Designing a nanobody against a transposase InsH N-terminal domain-containing protein

The target is a transposase InsH N-terminal domain-containing protein from the PVC group of bacteria, possibly shown here as a single domain. The binder is a 121-residue nanobody.

Target sequence: MKRPISMALGKRKPKHDELFIATANLVTGPGHPFYTKLNEVLAEAGFDDFVERLCAEYYKEGGRPGIPPGVYFRMLFIGYFEGLDSQRGIAWRCADSLALRTFMGIALTEDTPVHASMTIIRQRLPESVFDKVFVFVLSLLQDQGLLRGKAVAIDATKTAATAAKK

Starting nanobody: EVQLVESGGGLVQAGGSLRLSCAASGRTSDTYFMGWFRQAPGKERTFVARIFVEADLTYYADSVKGRFTISRDNAKNTVYLQMNSLKPEDTAIYYCAANVGSVSRDDFDYWGQGTQVTVSS

In silico complex, binder last:
């Protein structure tokens, strides 16, 4: 809807020229039951602390903060569970979905990560980090009874982690 | 190859406690889970507990929840099983196990020789 950033100027729109819409007036769905439950389970397991510790040595101290590892891996799991083949497809899906923004912890006023940012992280992290994260999450989901008909083995998990890294 | 060595088994009175240790050596960087299984005389080996070696993600069999605690010391590549409120039914050979390839709690690649735990009534 009706004025207000670092992209080339498009003028399709205006937006907003109503300055605000109260969040209570937004039409929202009931949320995504799977991703909502997944976040609860990840929080109880300390997922974000785990991935930050696991990834810490591959980042510089200081400088511009990148995408938090927990956000990045949530995007990869979205790709895994929804069968998305590309980082561009994943980035588009995440940008387009209120439920996935909630899953990633990204406010309506924030941009979601773009595929180029995902590429940088993919190149920074070794394969062993991806394997450990996917085994952690998939085993947690198996223990919670949340895997729906998919056979899950470490070999299949490593294949999924490798595909997500592409 | 991962080698696993258990210790800490023994004889204990019902209601007592023991702590088992499992030291891992070899190519431990590829290990995702370590855990404990037990085998009573004449019975099949059954799952007790497991832990993700790089995090505090634990899982327990229903028969031991609240009584047993699995923990790890990654600096020493060692996993512990603290067994409290022991019952005669807990009498078994306890095996340490490790996996490198499966998220299944029942599909472990490497096994220790086992340590005997006997709980007298």
């Amino acid at each position: 809807m009706k004025r207000p950033i670092s992209m080339a100027l498009g003028k399709r729109k205006p937006k907003h020229d109503e300055l605000f819409i109260a969040t209570a007036n937004l039409v929202t769905g009931p949320g995504h039951p799977f991703y909502t439950k997944l976040n609860e389970v990840l929080a109880e397991a300390g997922f974000d602390d785990f991935v930050e510790r696991l990834c810490a040595e591959y980042y510089k101290e200081g400088g511009r903060p990148g995408i938090p590892p927990g956000v990045y891996f949530r995007m990869l799991f979205i790709g895994y569970f929804e069968g998305l083949d590309s980082q561009r497809g994943i980035a588009w899906r995440c940008a387009d979905s209120l439920a996935l923004r909630t899953f990633m912890g990204i406010a309506l006023t924030e941009d979601t990560p773009v595929h180029a940012s995902m590429t940088i992280i993919r190149q920074r992290l070794p394969e062993s980090v991806f394997d450990k994260v996917f085994v952690f999450v998939l085993s947690l989901l198996q223990d919670q009874g949340l895997l729906r008909g998919k056979a899950v083995a470490i070999d299949a998990t490593k294949t999924a982690a490798t595909a997500a890294k592409k | 190859e991962v080698q696993l060595v258990e210790s800490g088994g023994g004889l204990v009175q019902a209601g007592g406690s023991l702590r088992l240790s499992c030291a891992a050596s070899g190519r431990t960087s590829d290990t995702y889970f370590m855990g404990w299984f037990r085998q009573a005389p004449g019975k099949e080996r059954t799952f007790v507990a497991r832990i993700f070696v790089e995090a505090d993600l634990t899982y327990y069999a229903d028969s031991v929840k609240g009584r047993f605690t699995i923990s790890r010391d990654n600096a020493k590549n060692t996993v512990y099983l603290q067994m409290n409120s022991l019952k005669p039914e807990d009498t078994a050979i306890y095996y340490c196990a490790a996996n490198v390839g499966s998220v299944s709690r029942d599909d472990f690649d490497y096994w220790g020789q086992g340590t005997q735990v006997t709980v007298s009534s």

The site is largely helical. It includes the target's Phe50, the stretch from Asp131 to Asp143, and residues around Ile154. Numbering runs sequentially along each chain and follows no antibody scheme, and every mutation is in the binder. All structures and outcomes here are computed predictions for the interface, not measurements.

Step 1. It seems that F52W+V100E+V103W, placed in the starting design, is highly unfavorable to predicted binding. Originally, Phe52 in CDR2 rests against the target's Phe50, Lys132, Val135 and Phe136. In CDR3, Val100 grazes the target's Ile154 and Lys158, while Val103 meets its Ser139 and Val152. The variant cannot be placed reliably. Two bulky tryptophans and a new charge arrive together, so no single mutation can be blamed.

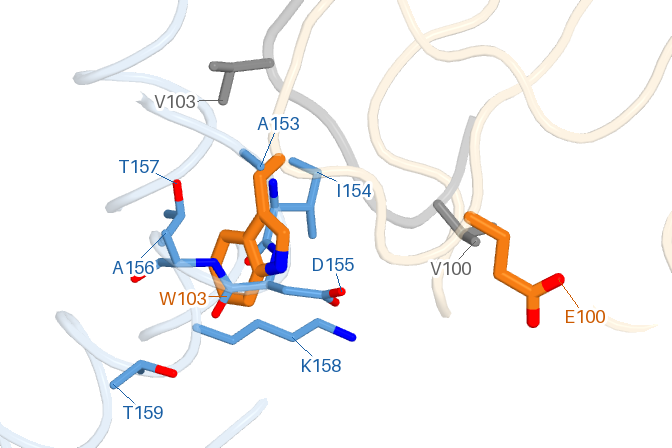
V103W and V100E, overlaid on the earlier pose near target Ile154 and Lys158, with old side chains gray, new ones orange and target residues blue. Dashes in these pictures mark polar contacts in a single prediction; a bond that most other predictions lack is treated as absent in the text.

Step 2. Assuming the binder acquires G101M, the complex is expected to be far less stable. Gly101 in CDR3 forms backbone hydrogen bonds with the target's Ile154 and Asp155, whereas the methionine variant has no dependable pose. Such close backbone pairing may need glycine's small size or flexibility.

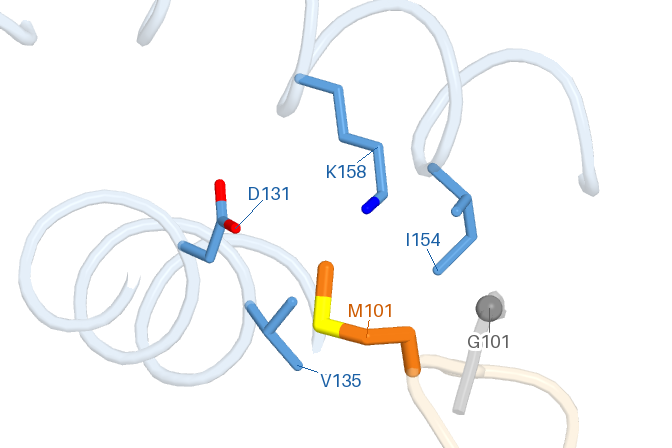
G101M beside target Asp131, Val135, Ile154 and Lys158.

Step 3. R50F pushes predicted binding sharply downward. The binder's Arg50, in CDR2, forms a salt bridge with the target's Asp143, and with phenylalanine the model finds no convincing arrangement. A nonpolar ring is plausibly a poor neighbor for the carboxylate, though it may also disturb the binder's own loops.

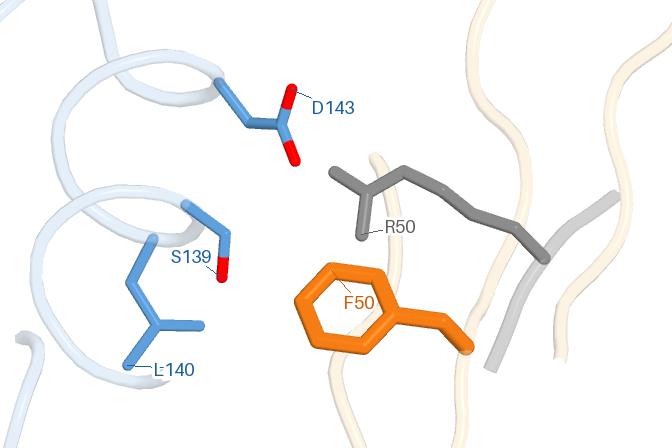
R50F near target Ser139, Leu140 and Asp143.

Step 4. Against the target, the F52Y variant is predicted to perform better than the starting design. The ring keeps its contacts with the target's Phe50, Val135 and Phe136, and packing against Lys132 gives way to a hydrogen bond with that residue's backbone. The added hydroxyl probably supplies a polar anchor while preserving the aromatic fit. F52Y is carried forward.

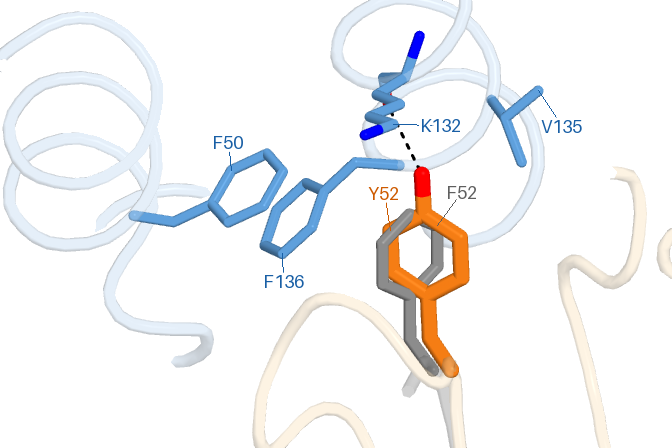
F52Y among target Phe50, Lys132, Val135 and Phe136.

Step 5. With F33L, the binder is likely to be much looser than the best design so far. Phe33 in CDR1 lies on the target's Val135 and Ser139, and the leucine variant yields no trustworthy complex. Both side chains are hydrophobic, which suggests that the ring's broad, flat shape matters.

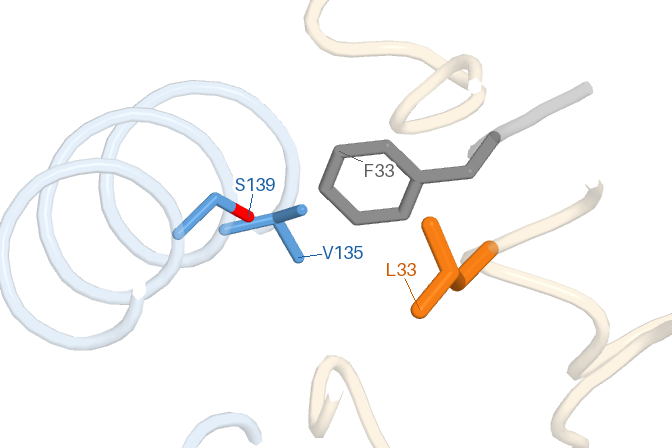
F33L next to target Val135 and Ser139.

Step 6. Y52L appears strongly unfavorable to modelled binding. Leucine gives up both the ring that covers the target's Phe50, Val135 and Phe136 and the hydroxyl available to its Lys132 backbone, and the pose becomes uncertain. Phenylalanine supports a complex without that hydroxyl, so the ring is probably the greater loss.

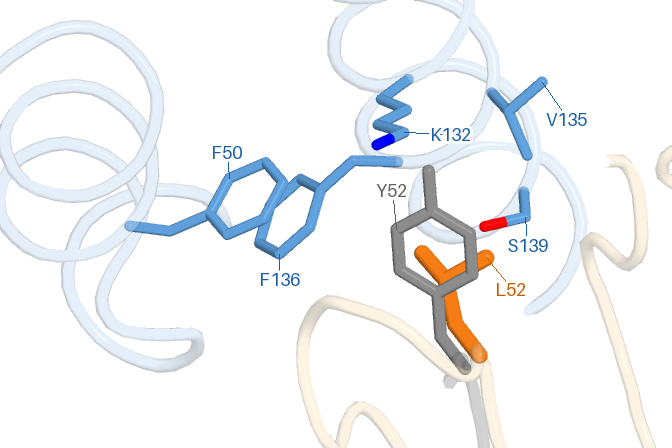
Y52L facing target Phe50, Lys132, Val135 and Phe136.

Step 7. If the binder acquires Y59N, the complex is predicted to be about as stable as before. Tyr59 in CDR2 leans on the target's Asp143, while asparagine hydrogen-bonds to it. One interaction seems to compensate for the other, and Tyr59 stays.

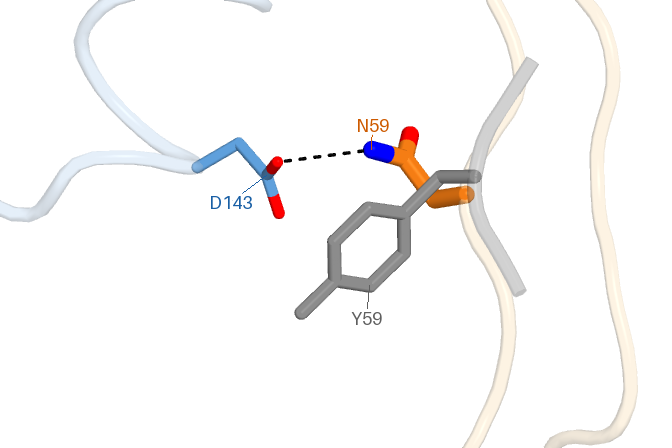
Y59N beside target Asp143.

Step 8. V103P leaves predicted binding essentially where it is. At this stage Val103 touches the target's Ser139 and makes a backbone hydrogen bond with its Val152. Proline, which has no backbone NH, keeps only the Ser139 contact. The lost bond apparently counts for little, or proline's rigidity offsets it. The mutation is not kept.

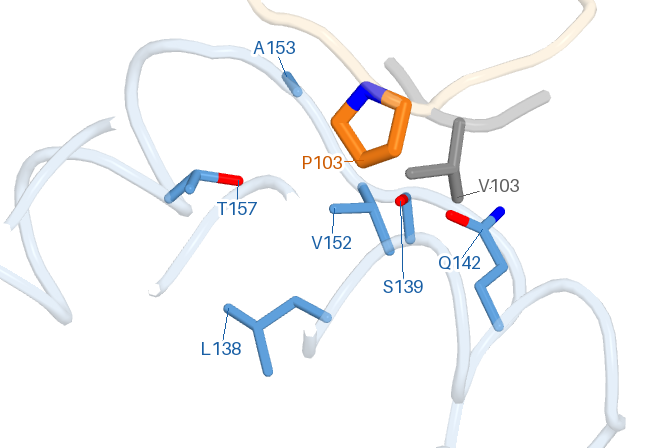
V103P near target Leu138, Ser139, Gln142 and Val152.

Step 9. The E54Y variant outperforms the best design so far in the prediction. Glu54 in CDR2 contacts the target's Phe50 and Lys132 and forms a salt bridge with the lysine. Tyrosine simply packs against Lys132, so the contacts alone do not explain the gain. A ring lying along the lysine's hydrocarbon chain may be worth more than a charge pair competing with water. E54Y is carried forward.

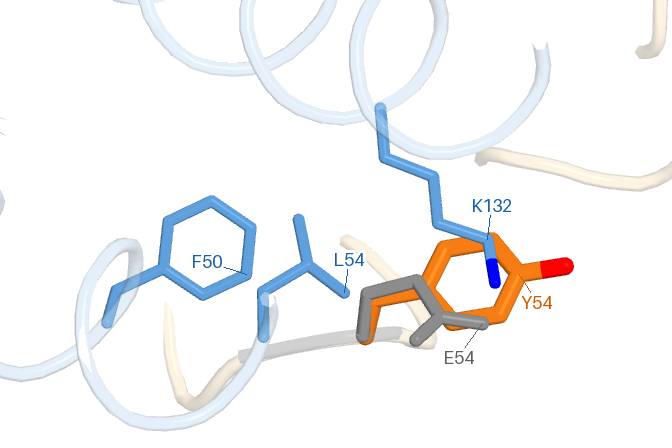
E54Y near target Phe50 and Lys132.

Step 10. With Y59F+N99D+S102V, the binder is likely on par with the best design so far in predicted affinity. Phe59 adds the target's Ser139 and Leu140 to the existing Asp143 contact. In CDR3, Val102 rests on the target's Ile154 where serine only brushed Val152, and position 99 makes no lasting contact before or after. The pose shifts, however, and the binder's Arg50 loses its salt bridge. Gains and losses may cancel, which suggests that this bridge alone does not explain step 3. None of these mutations is kept.

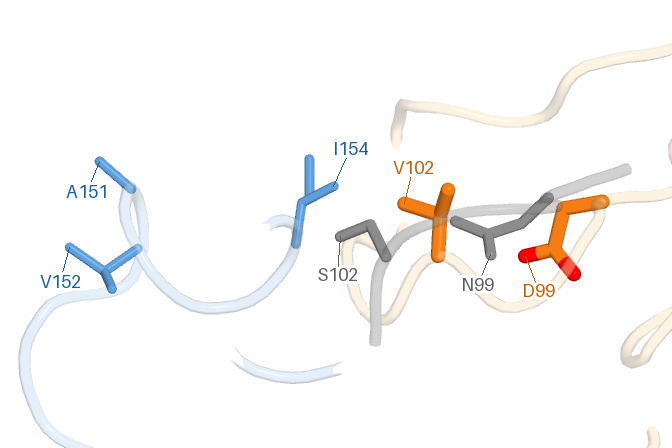
S102V and N99D, with target Ala151, Val152 and Ile154.

Step 11. S102V by itself seems inconsequential for predicted binding. The valine now meets the target's Leu138 and Ser139, and the binder's Tyr59 gains a hydrogen bond to target Asp143. Valine finds different partners here than in step 10, hinting that it has no well-defined pocket. Ser102 stays.

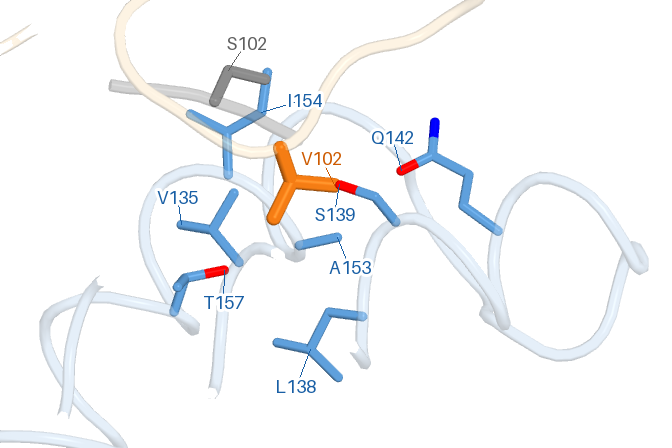
S102V near target Leu138, Ser139 and Ile154.

Step 12. Should the binder acquire Y52K, the modelled complex will be far less stable. Tyrosine's packing and its hydrogen bond to the target backbone give way to a pose that cannot be trusted. A flexible, charged chain presumably suits the hydrophobic patch of target Phe50, Val135 and Phe136 poorly, especially with the positive Lys132 alongside.

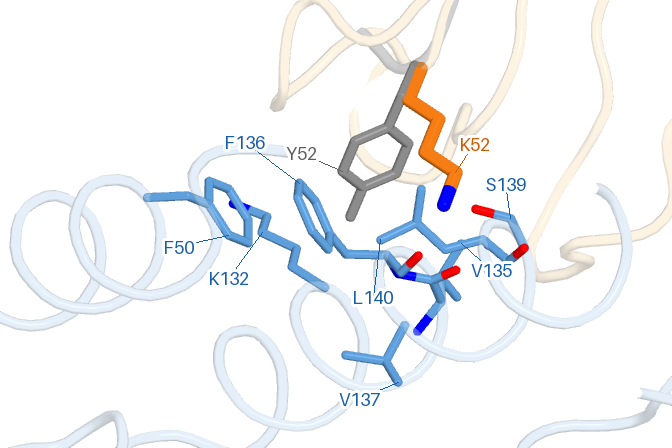
Y52K, overlaid on the earlier pose among target Phe50, Lys132, Val135 and Phe136.

Step 13. Y32H+V103L+F108W pushes predicted binding upward. Where Val103 meets the target's Ser139 and Val152, leucine reaches Leu138, Ser139, Gln142 and Ile154, with a backbone hydrogen bond to Gln142. In CDR1, His32 keeps tyrosine's contacts with target Lys132 and Val135 but drops Asp131. Position 108 in CDR3 has no steady target contact in either form. Elsewhere, the binder's Tyr52 trades packing on target Phe50 for Lys132, and its Leu57 leaves target Leu140. Leucine's longer hydrophobic reach is an appealing explanation, but its contribution is not isolated. All three mutations are carried forward.

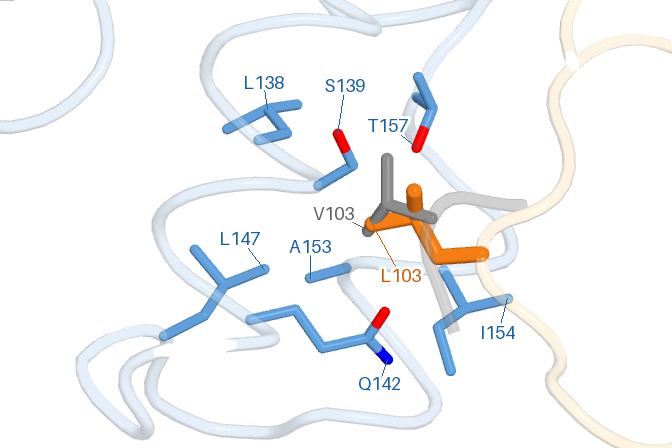
V103L among target Leu138, Ser139, Gln142 and Ile154.

Step 14. The R50N+Y59F+L103G variant is predicted to perform far worse than the best design so far. Asn50 makes no stable contact in place of arginine's salt bridge to target Asp143. Gly103 only skims the target's Ser139, giving up leucine's packing and hydrogen bond. Phe59 adds a contact with target Leu140, which apparently cannot make up for these losses, though their separate costs are unknown.

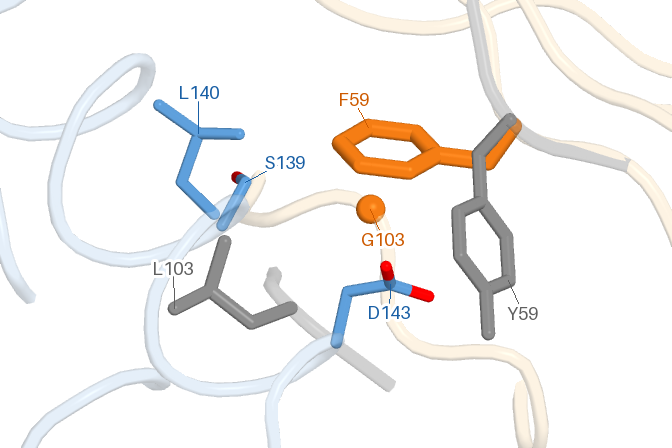
L103G and Y59F near target Ser139, Leu140 and Asp143, with the old binder overlaid on the new pose.

Step 15. With Y54R, the binder is expected to be much looser. Tyr54 lies against the target's Lys132, and the arginine variant has no reliable placement. Negative glutamate and neutral tyrosine both support a complex here, so repulsion between two positive side chains is a reasonable inference.

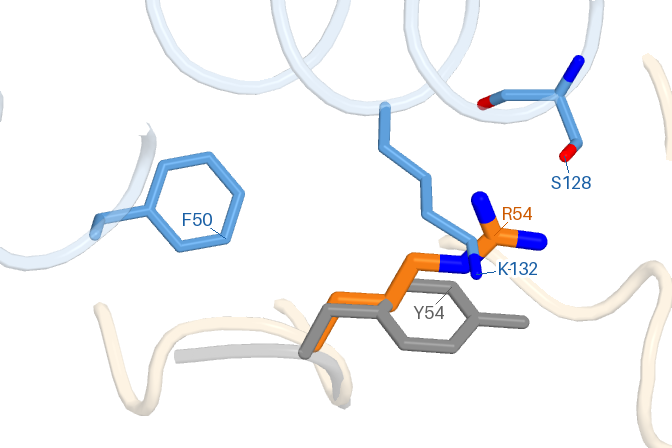
Y54R, overlaid on the earlier pose near target Phe50, Ser128 and Lys132.

Step 16. It seems that F33P+Y54F+L103F is very unfavorable to computed binding, and no credible pose emerges. Proline removes the ring that covers target Val135 and Ser139, Phe54 lacks the hydroxyl of the tyrosine beside target Lys132, and Phe103 brings more bulk to leucine's place by target Leu138 and Gln142. Step 5 makes F33P a suspect, but the effects cannot be separated.

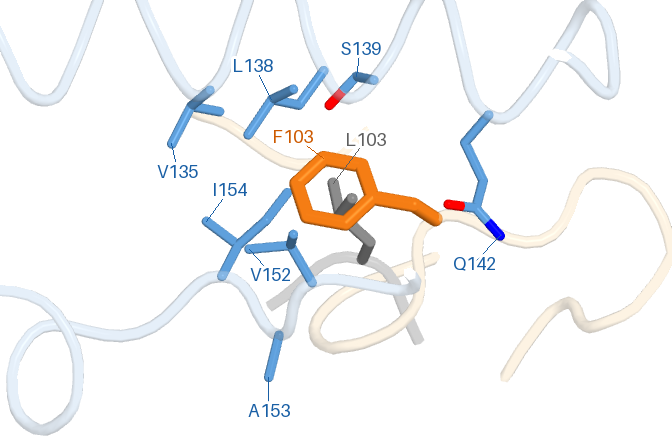
L103F near target Leu138, Ser139, Gln142 and Ile154.

Step 17. Assuming the binder acquires R50Y+S104F+R105E, the complex is predicted to be far less stable. Beforehand, Arg50 and CDR3's Arg105 both form salt bridges with the target's Asp143, while Ser104 scarcely reaches its Ile154. The variant's position is unresolved. Removing both positive partners and adding a negative charge near the aspartate is a likely cause, although the bulk of Phe104 may contribute.

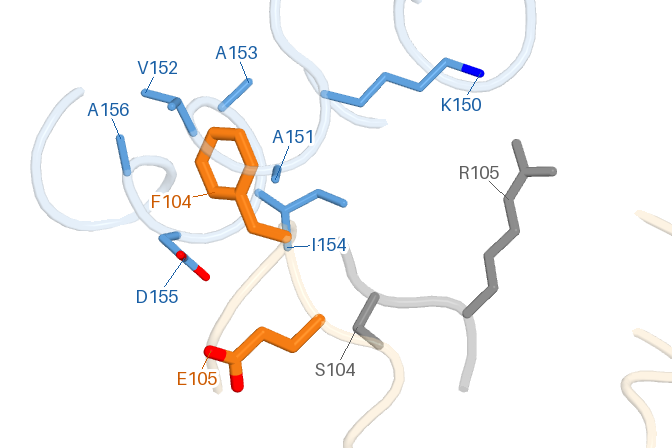
S104F and R105E, overlaid on the earlier pose near target Val152, Ile154 and Asp155.

The best design overall comes from step 13 and carries Y32H+F52Y+E54Y+V103L+F108W. Its interface is modelled with confidence, and its predicted binding is far better than that of the starting nanobody.

Final nanobody: EVQLVESGGGLVQAGGSLRLSCAASGRTSDTHFMGWFRQAPGKERTFVARIYVYADLTYYADSVKGRFTISRDNAKNTVYLQMNSLKPEDTAIYYCAANVGSLSRDDWDYWGQGTQVTVSS

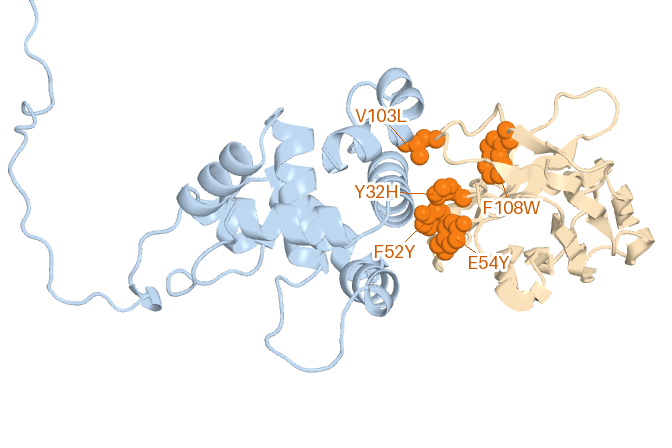
The whole final complex, with the target pale blue, the binder pale orange and side chains that differ from the start as orange spheres.

For this target, the predictions favor aromatic side chains along the helix bearing Lys132, Val135, Phe136 and Ser139: phenylalanine at binder position 33, tyrosine at 52 with its hydrogen bond to the target backbone, and tyrosine at 54. The binder's His32, Ala55 and Leu57 complete that surface. They also favor arginines at 50 and 105 facing target Asp143, glycine at 101, and a medium-sized hydrophobic residue at 103 near target Leu138, Gln142 and Ile154. The evidence for His32, Leu103, Arg105 and the noncontacting Trp108 comes only from combined mutations. Binder positions 59 and 102 tolerate the changes tried without clear benefit. The predictions argue against replacing the rings at 33 or 52 with leucine, putting positive charge at 52 or 54 beside target Lys132, placing a long side chain at 101, or exchanging Arg50 for an aromatic residue.